Tuning a nanobody against a bacterial HEPN domain

A tryptophan sits on a helix at one side of this binding site, close to the target's N-terminal loop. The rest of the site is largely a helix bearing both acidic and hydrophobic side chains, and the loop that follows it. The target is a bacterial RiboL-PSP-HEPN domain-containing protein, and the binder is a nanobody.

Target sequence: MFLLSDSQSDRHTRIRTFKGQEASIGALLATIDFEWTVRRAVLACGTSPNSTIRNEVLQRCSGIDAYRDAWKSEVVPRFGKPLPTVVTNWSYIKTQAFPFRHRVVHGVRGASGAKYSNDRRDALLRASVDVVEFASTQNIELYGRLPVRRKKAVQ

Starting nanobody: QVQLVESGGGLVQAGGSLRLSCAASGFTFSENVMAWYRQAPGKEREWVAAIAPRGNFIRYADSVKGRFTISRDNAKNTVYLQMNSLKPEDTAVYYCNVRLQLSYDYSENYWGQGTQVTVSA

In silico complex, binder last:
């Protein structure tokens, strides 16, 4: 559950309260947090007008490879850093942590105890922190008002 | 209470060097991006450099690239700015900065008192 009054740290603390039989809920919330963070970073750090990014780039994103590709097209031209180099342990995020949402949401085979869920949760929470720290180093605050880039008028 | 205390400013001839320090307290220094800004007389405060908590992301303003180096020591809660090949245009009050998240969509900037750097021809 994301509260508008929460900082990133407060949100992550709340996500970590899901334990035991509810540990998979924490992993799902961490996945949602990571997706939100990457989508917000592409919007704030991107090259195209905000409406283009929202309506054409992010609208079509499904899965982590789409986010990597959106980042490559929008963020890399400005700041030179691909998403895999920004996120700690990208291979684990891509192959294990991010896909875990499908096993939890669609009925599970192989969803194992709390540790399995907690490891994926923690990797995703770290990845979200990495993205926010990257943006902040570029003087772009994701937890604040985002920069606005507008389309030029069409004639 | 957030405190940022800059030191190391002074008068130096063009081509010279200075090292600024900023001692920080009142927040978790090792978890926050730190930055330097400067303000020349009659001008707006401008960003100079920033460094991520682990030092893995660093960015400089184009006007100082190759001459200035930002670094941090998380054990001492201190951020540094090594300024080499100084020019008269670098004359300004230099400020240490941290931006802290207070809520989902609100962050607040904190500033030190500043330290004067004067570069003579």

All structures and outcomes here are computed, and none has been checked by experiment. Residues are numbered sequentially along each chain, without an antibody numbering scheme.

In the starting model, the nanobody's CDR1 and CDR2 loops lie against the target helix that includes Arg126 through Gln138, while CDR3 meets the two target loops. Each mutant is made from, and compared with, the best design so far, called the current lead.

What does A52S, which adds a hydroxyl in CDR2, do?

Result: It is predicted to be very harmful. The binder's Ala52 only grazes target Thr137, yet with serine the model finds no reliable bound arrangement. There may be little room here for even a hydroxyl.

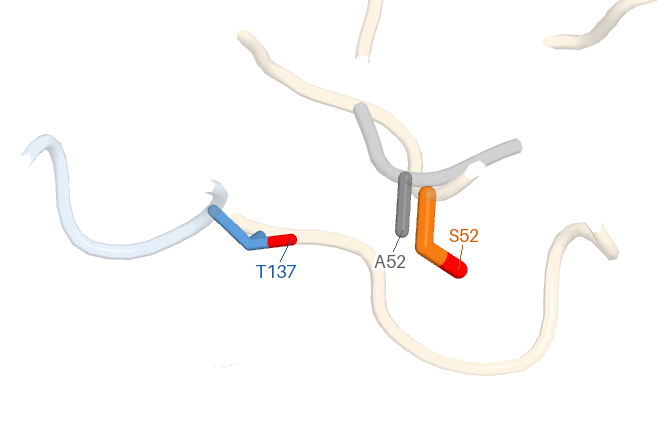
A52S beside target Thr137, with the old side chain in gray, the new one in orange and the target in blue. Only one of the repeated predictions is pictured each time, with dashes for its possible hydrogen bonds; a bond that most other predictions lack is treated as absent in the text.

How does P53Y, an aromatic ring at the next position, fare?

Result: Predicted affinity decreases sharply. The binder's Pro53 rests against target Glu133, and the tyrosine mutant cannot be placed with confidence. Proline restricts the backbone, so it may also hold CDR2 in shape.

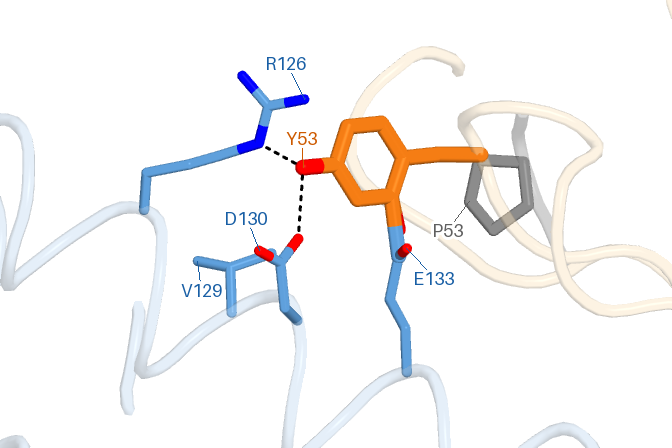
P53Y with target Arg126, Val129, Asp130 and Glu133.

What about Q101Y in CDR3?

Result: This is computed to be strongly unfavorable. The binder's Gln101 hydrogen-bonds to the backbone of target Gln8 and leans on target Tyr143. Tyrosine leaves the complex uncertain, perhaps because a rigid ring cannot reproduce the amide's bond.

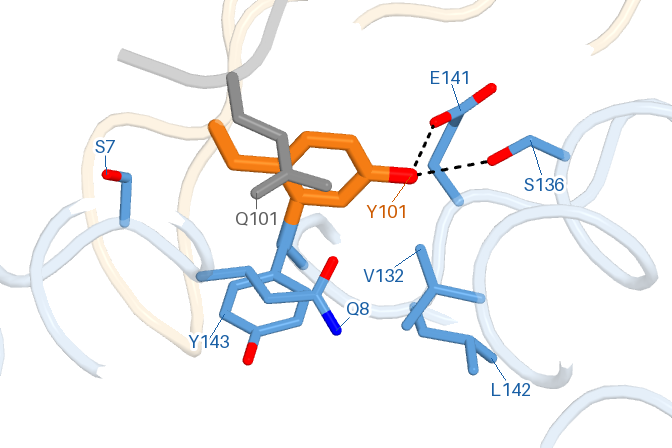
Q101Y among target residues including Ser7, Gln8 and Tyr143.

What happens when S107A removes a hydroxyl from CDR3?

Result: The mutation is expected to hurt badly. The binder's Ser107 touches target Glu141 and hydrogen-bonds to the backbone of target Tyr143. Alanine's side chain cannot make that bond and offers little in exchange, which may be why no convincing complex emerges.

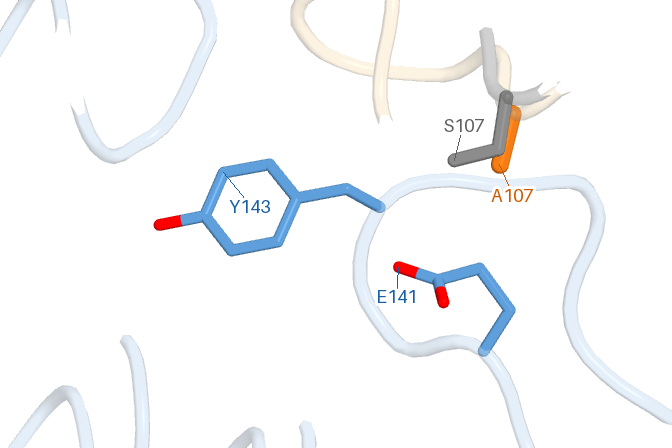
S107A next to target Glu141 and Tyr143.

How does R54K, one positive residue for another in CDR2, compare?

Result: Predicted affinity decreases. The binder's Arg54 forms a salt bridge with target Asp130 while sitting near the like charge of target Arg126. Lysine loses the bridge but keeps the unwelcome neighbor. New hydrogen bonds from binder Arg59, Tyr106 and Ser107 apparently do not make up the difference.

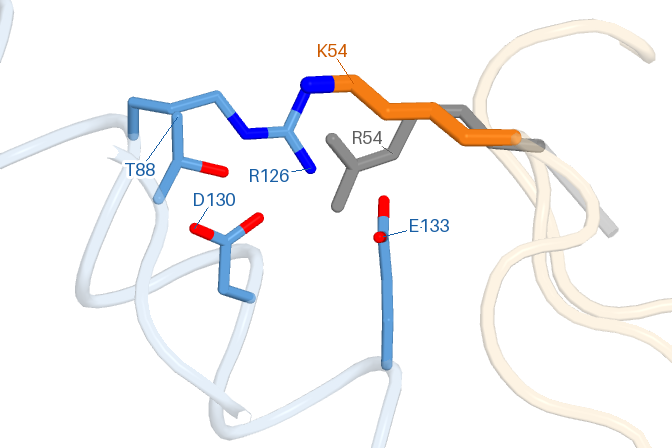
R54K with target Thr88, Arg126, Asp130 and Glu133.

What does P53R, adding a positive charge to CDR2, bring?

Result: It is computed to be highly unfavorable. Arginine could in principle pair with target Glu133, which the proline touches, but no dependable binding mode appears. As with tyrosine, losing proline's compact ring may be the cost.

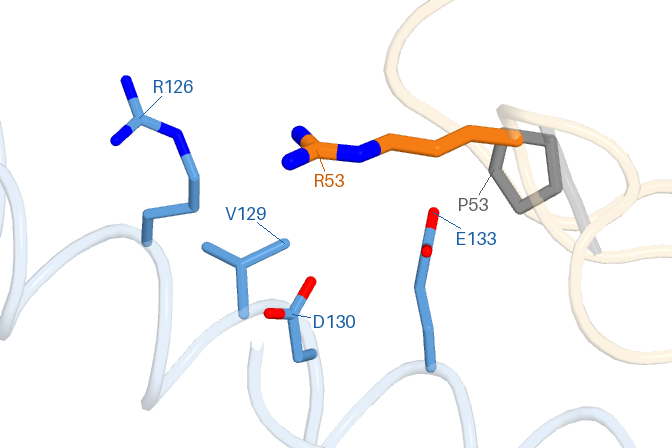
P53R near target Arg126, Val129, Asp130 and Glu133.

And if R54H places a histidine in CDR2?

Result: A large decrease in predicted affinity follows. Histidine is shorter than arginine and mostly neutral, so it is unlikely to keep the bridge to target Asp130. The contacts do not explain why this mutant loses a well-defined complex when the lysine mutant retains one.

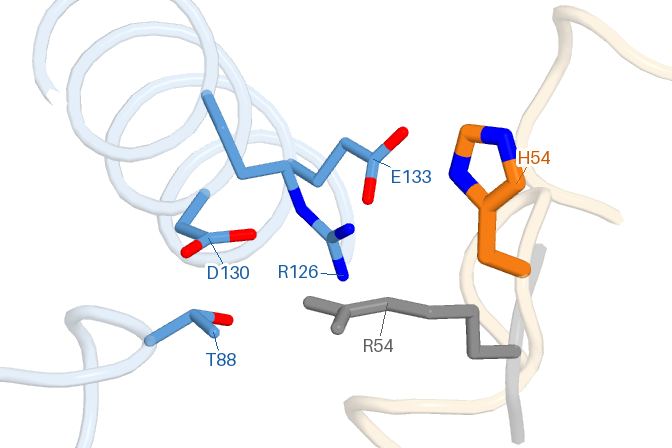
R54H with target Thr88, Arg126, Asp130 and Glu133.

How does CDR1 respond to V33S?

Result: The change is predicted to be very harmful. The binder's Val33 sits against target Ser136, and with serine the nanobody's placement becomes unreliable. A smaller, polar side chain probably fills that space less well.

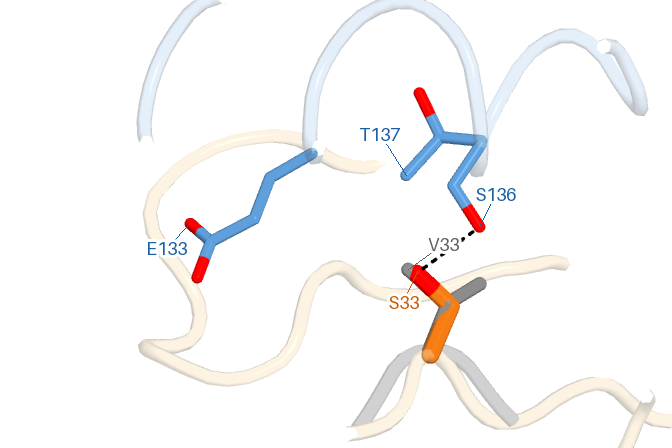
V33S facing target Glu133, Ser136 and Thr137.

What comes of A52Y, a much larger residue in CDR2?

Result: It is expected to hurt severely. Where alanine brushes target Thr137, a tyrosine ring would probably crowd the target helix. The model yields no trustworthy fit.

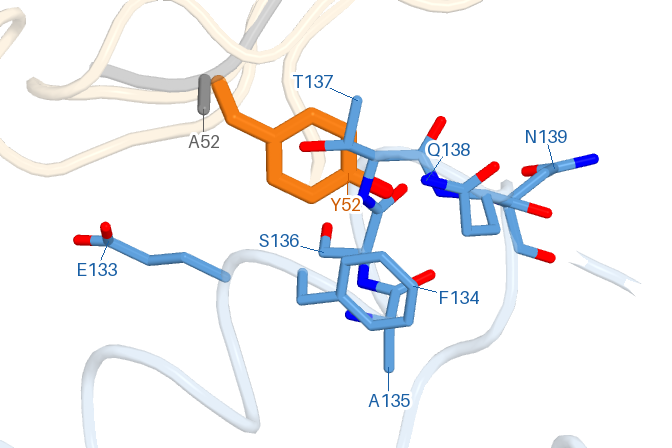
A52Y overlaid on the earlier design's pose, with target Glu133 through Asn139.

What if F57G removes a CDR2 side chain altogether?

Result: Predicted affinity decreases steeply. The binder's Phe57 nestles among target Val86, Glu133, Phe134 and Thr137. Glycine gives no clear bound structure, plausibly because it uncovers this partly hydrophobic patch and loosens the loop.

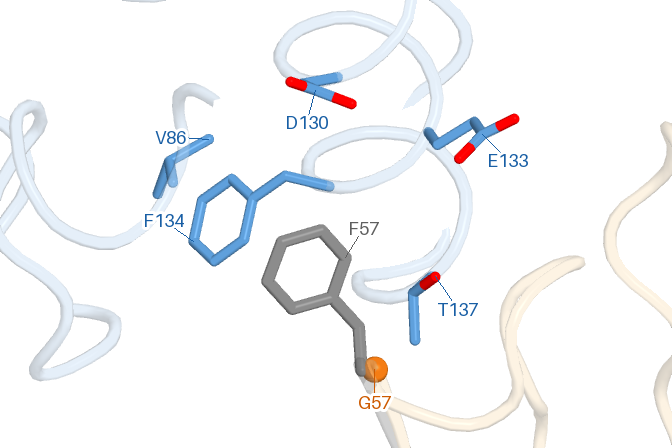
F57G overlaid on the earlier design's pose, with target Val86, Glu133, Phe134 and Thr137.

How does F57Y, which keeps the ring and adds a hydroxyl, do?

Result: This too is computed to be strongly unfavorable. Phenylalanine's fit against target Val86 and Phe134 gives way to an uncertain complex. The patch may have neither the room nor a suitable partner for a buried hydroxyl.

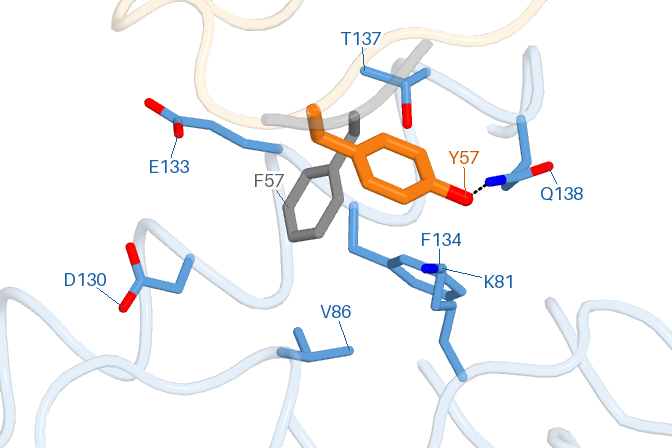
F57Y among target residues including Lys81, Val86, Phe134 and Thr137.

What is the effect of Q101W in CDR3?

Result: It is predicted to be highly harmful. Glutamine reaches the backbone of target Gln8, whereas the tryptophan mutant has no settled position on the target. Together with Q101Y, this suggests the spot suits a slim polar side chain.

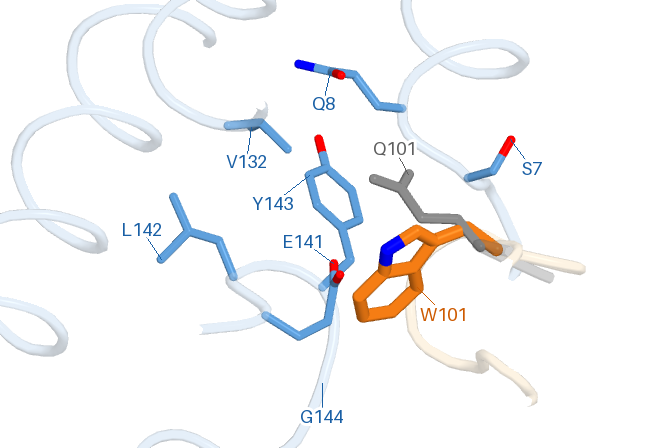
Q101W overlaid on the earlier design's pose, with target Ser7, Gln8, Glu141 and Tyr143.

And tryptophan in CDR2, as P53W?

Result: The mutation is expected to hurt greatly. Proline's contact with target Glu133 is replaced by no credible interface. Tyrosine, arginine and tryptophan are all large, so these mutants cannot separate excess bulk from lost backbone rigidity.

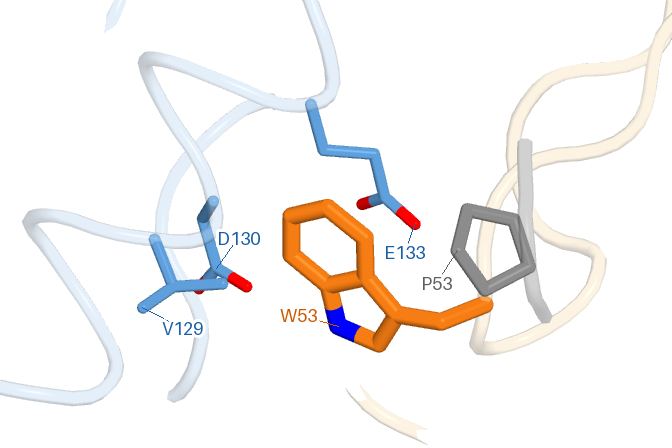
P53W beside target Val129, Asp130 and Glu133.

What does Y104L, an aromatic-to-aliphatic swap in CDR3, do?

Result: Predicted affinity decreases dramatically. The binder's Tyr104 pairs its backbone with those of target Leu4 and Asp6, and presses against target Leu4 and Trp36, the tryptophan at the side of the site. Leucine has the same backbone groups but gives no reliable complex, so the tyrosine side chain may be what seats this segment.

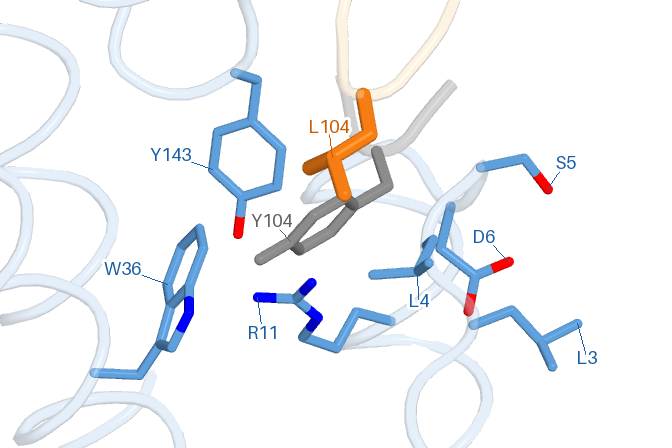
Y104L with target residues including Leu4, Asp6, Trp36 and Tyr143.

How does D105Y, trading a CDR3 charge for a ring, turn out?

Result: It is computed to be strongly favorable, and this mutant replaces the starting design as the current lead. The binder's Asp105 only skims target Tyr143 and Gly144, whereas tyrosine lies against target Leu4. Binder Gln101 also gains a hydrogen bond to target Glu141. The likely benefit is that a little-used charge becomes a hydrophobic contact.

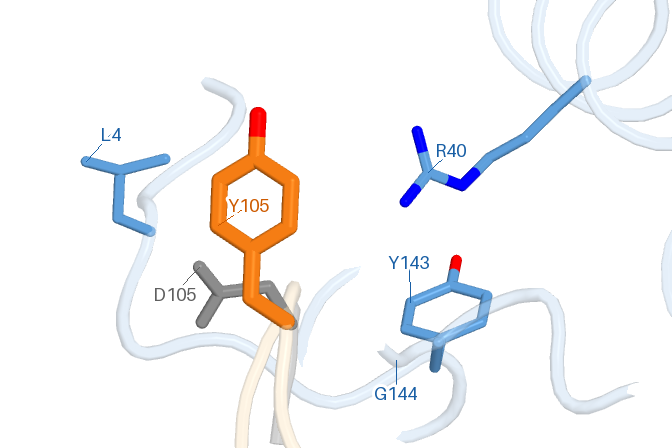
D105Y with target Leu4, Arg40, Tyr143 and Gly144.

With D105Y carried forward, what does A52L do in CDR2?

Result: It is predicted to be very harmful. Alanine's light touch on target Thr137 gives way to a poorly defined complex. Polar, aromatic and aliphatic replacements all fare badly, which points to size as the constraint.

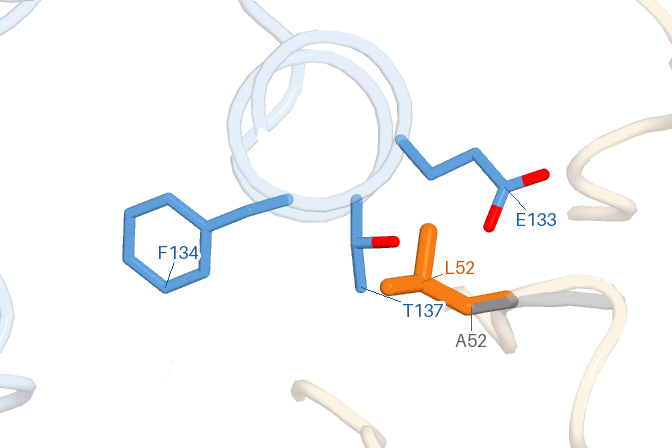
A52L overlaid on the earlier design's pose, with target Glu133, Phe134 and Thr137.

What about R54T, a short neutral residue in the current lead's CDR2?

Result: The change is computed to be unfavorable. In the current lead, Arg54 touches target Arg126 and bridges to target Asp130, while threonine makes no lasting contact with the target. The salt bridge seems to be worth more than relief from the nearby positive charge.

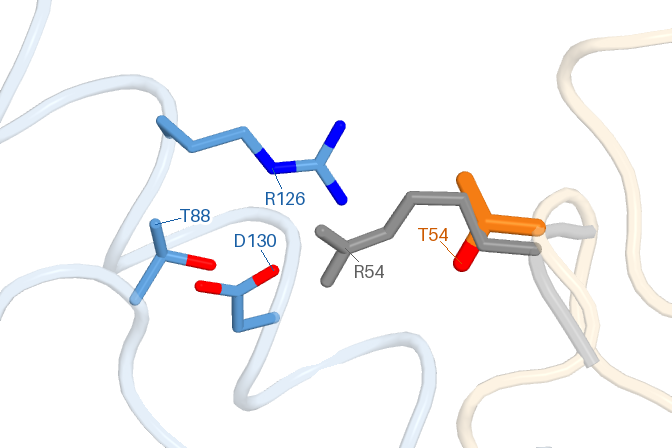
R54T near target Thr88, Arg126 and Asp130.

How does S107I, a branched hydrophobic residue in CDR3, fare?

Result: Predicted affinity increases, and the mutation is kept. Isoleucine gives up serine's hydrogen bond but spreads across target Glu141, Tyr143 and Gly144. That added packing may repay the lost bond in a way alanine cannot. Nearby, binder Tyr104 trades packing against target Trp36 for target Tyr143, binder Tyr105 reaches target Arg40, and binder Gln101 loses its bond to target Glu141.

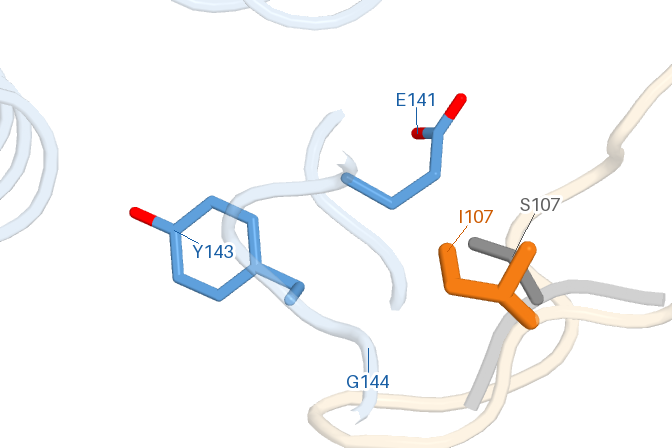
S107I against target Glu141, Tyr143 and Gly144.

The best design overall is D105Y+S107I. It is computed to be far more favorable than the start, and its interface is predicted with confidence.

Final nanobody: QVQLVESGGGLVQAGGSLRLSCAASGFTFSENVMAWYRQAPGKEREWVAAIAPRGNFIRYADSVKGRFTISRDNAKNTVYLQMNSLKPEDTAVYYCNVRLQLSYYYIENYWGQGTQVTVSA

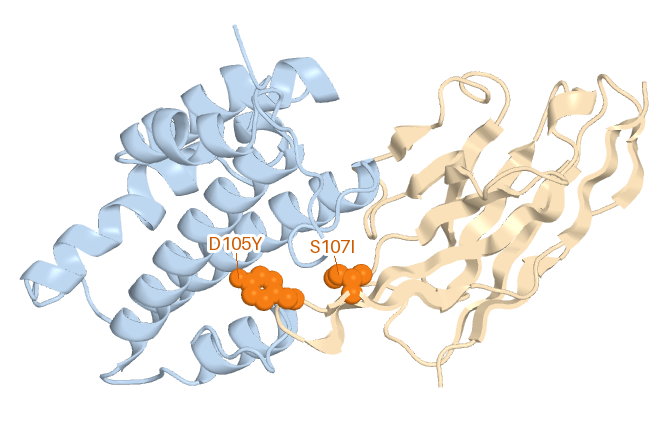
The whole final complex, with the target in pale blue, the binder in pale orange and the side chains that differ from the start as orange spheres.

Along the target helix, the predictions favor keeping the binder's original residues: an unsubstituted Phe57 ring on the patch around target Val86 and Phe134, a long, charged Arg54 to reach target Asp130, and compact Val33, Ala52 and Pro53. Binder Tyr37, Arg59 and Arg99 add polar contacts around target Gln138, Asn139 and Glu141 in the final model, though no mutant tests them.

At the target loops, the predictions favor a binder with a slim, polar Gln101 for the backbone of target Gln8, and Tyr104 to pair with the N-terminal segment and hydrogen-bond to target Trp36. The computed gains come from larger, more hydrophobic CDR3 side chains: Tyr105 against target Leu4 and Arg40, and Ile107 across the loop around target Tyr143.

The changes they disfavor in the binder are extra bulk at 52 or 53, aromatic rings at 101, serine at 33, leucine at 104, removing or hydroxylating the ring at 57, losing the salt bridge at 54, and dropping the hydrogen bond at 107 without adding packing in its place.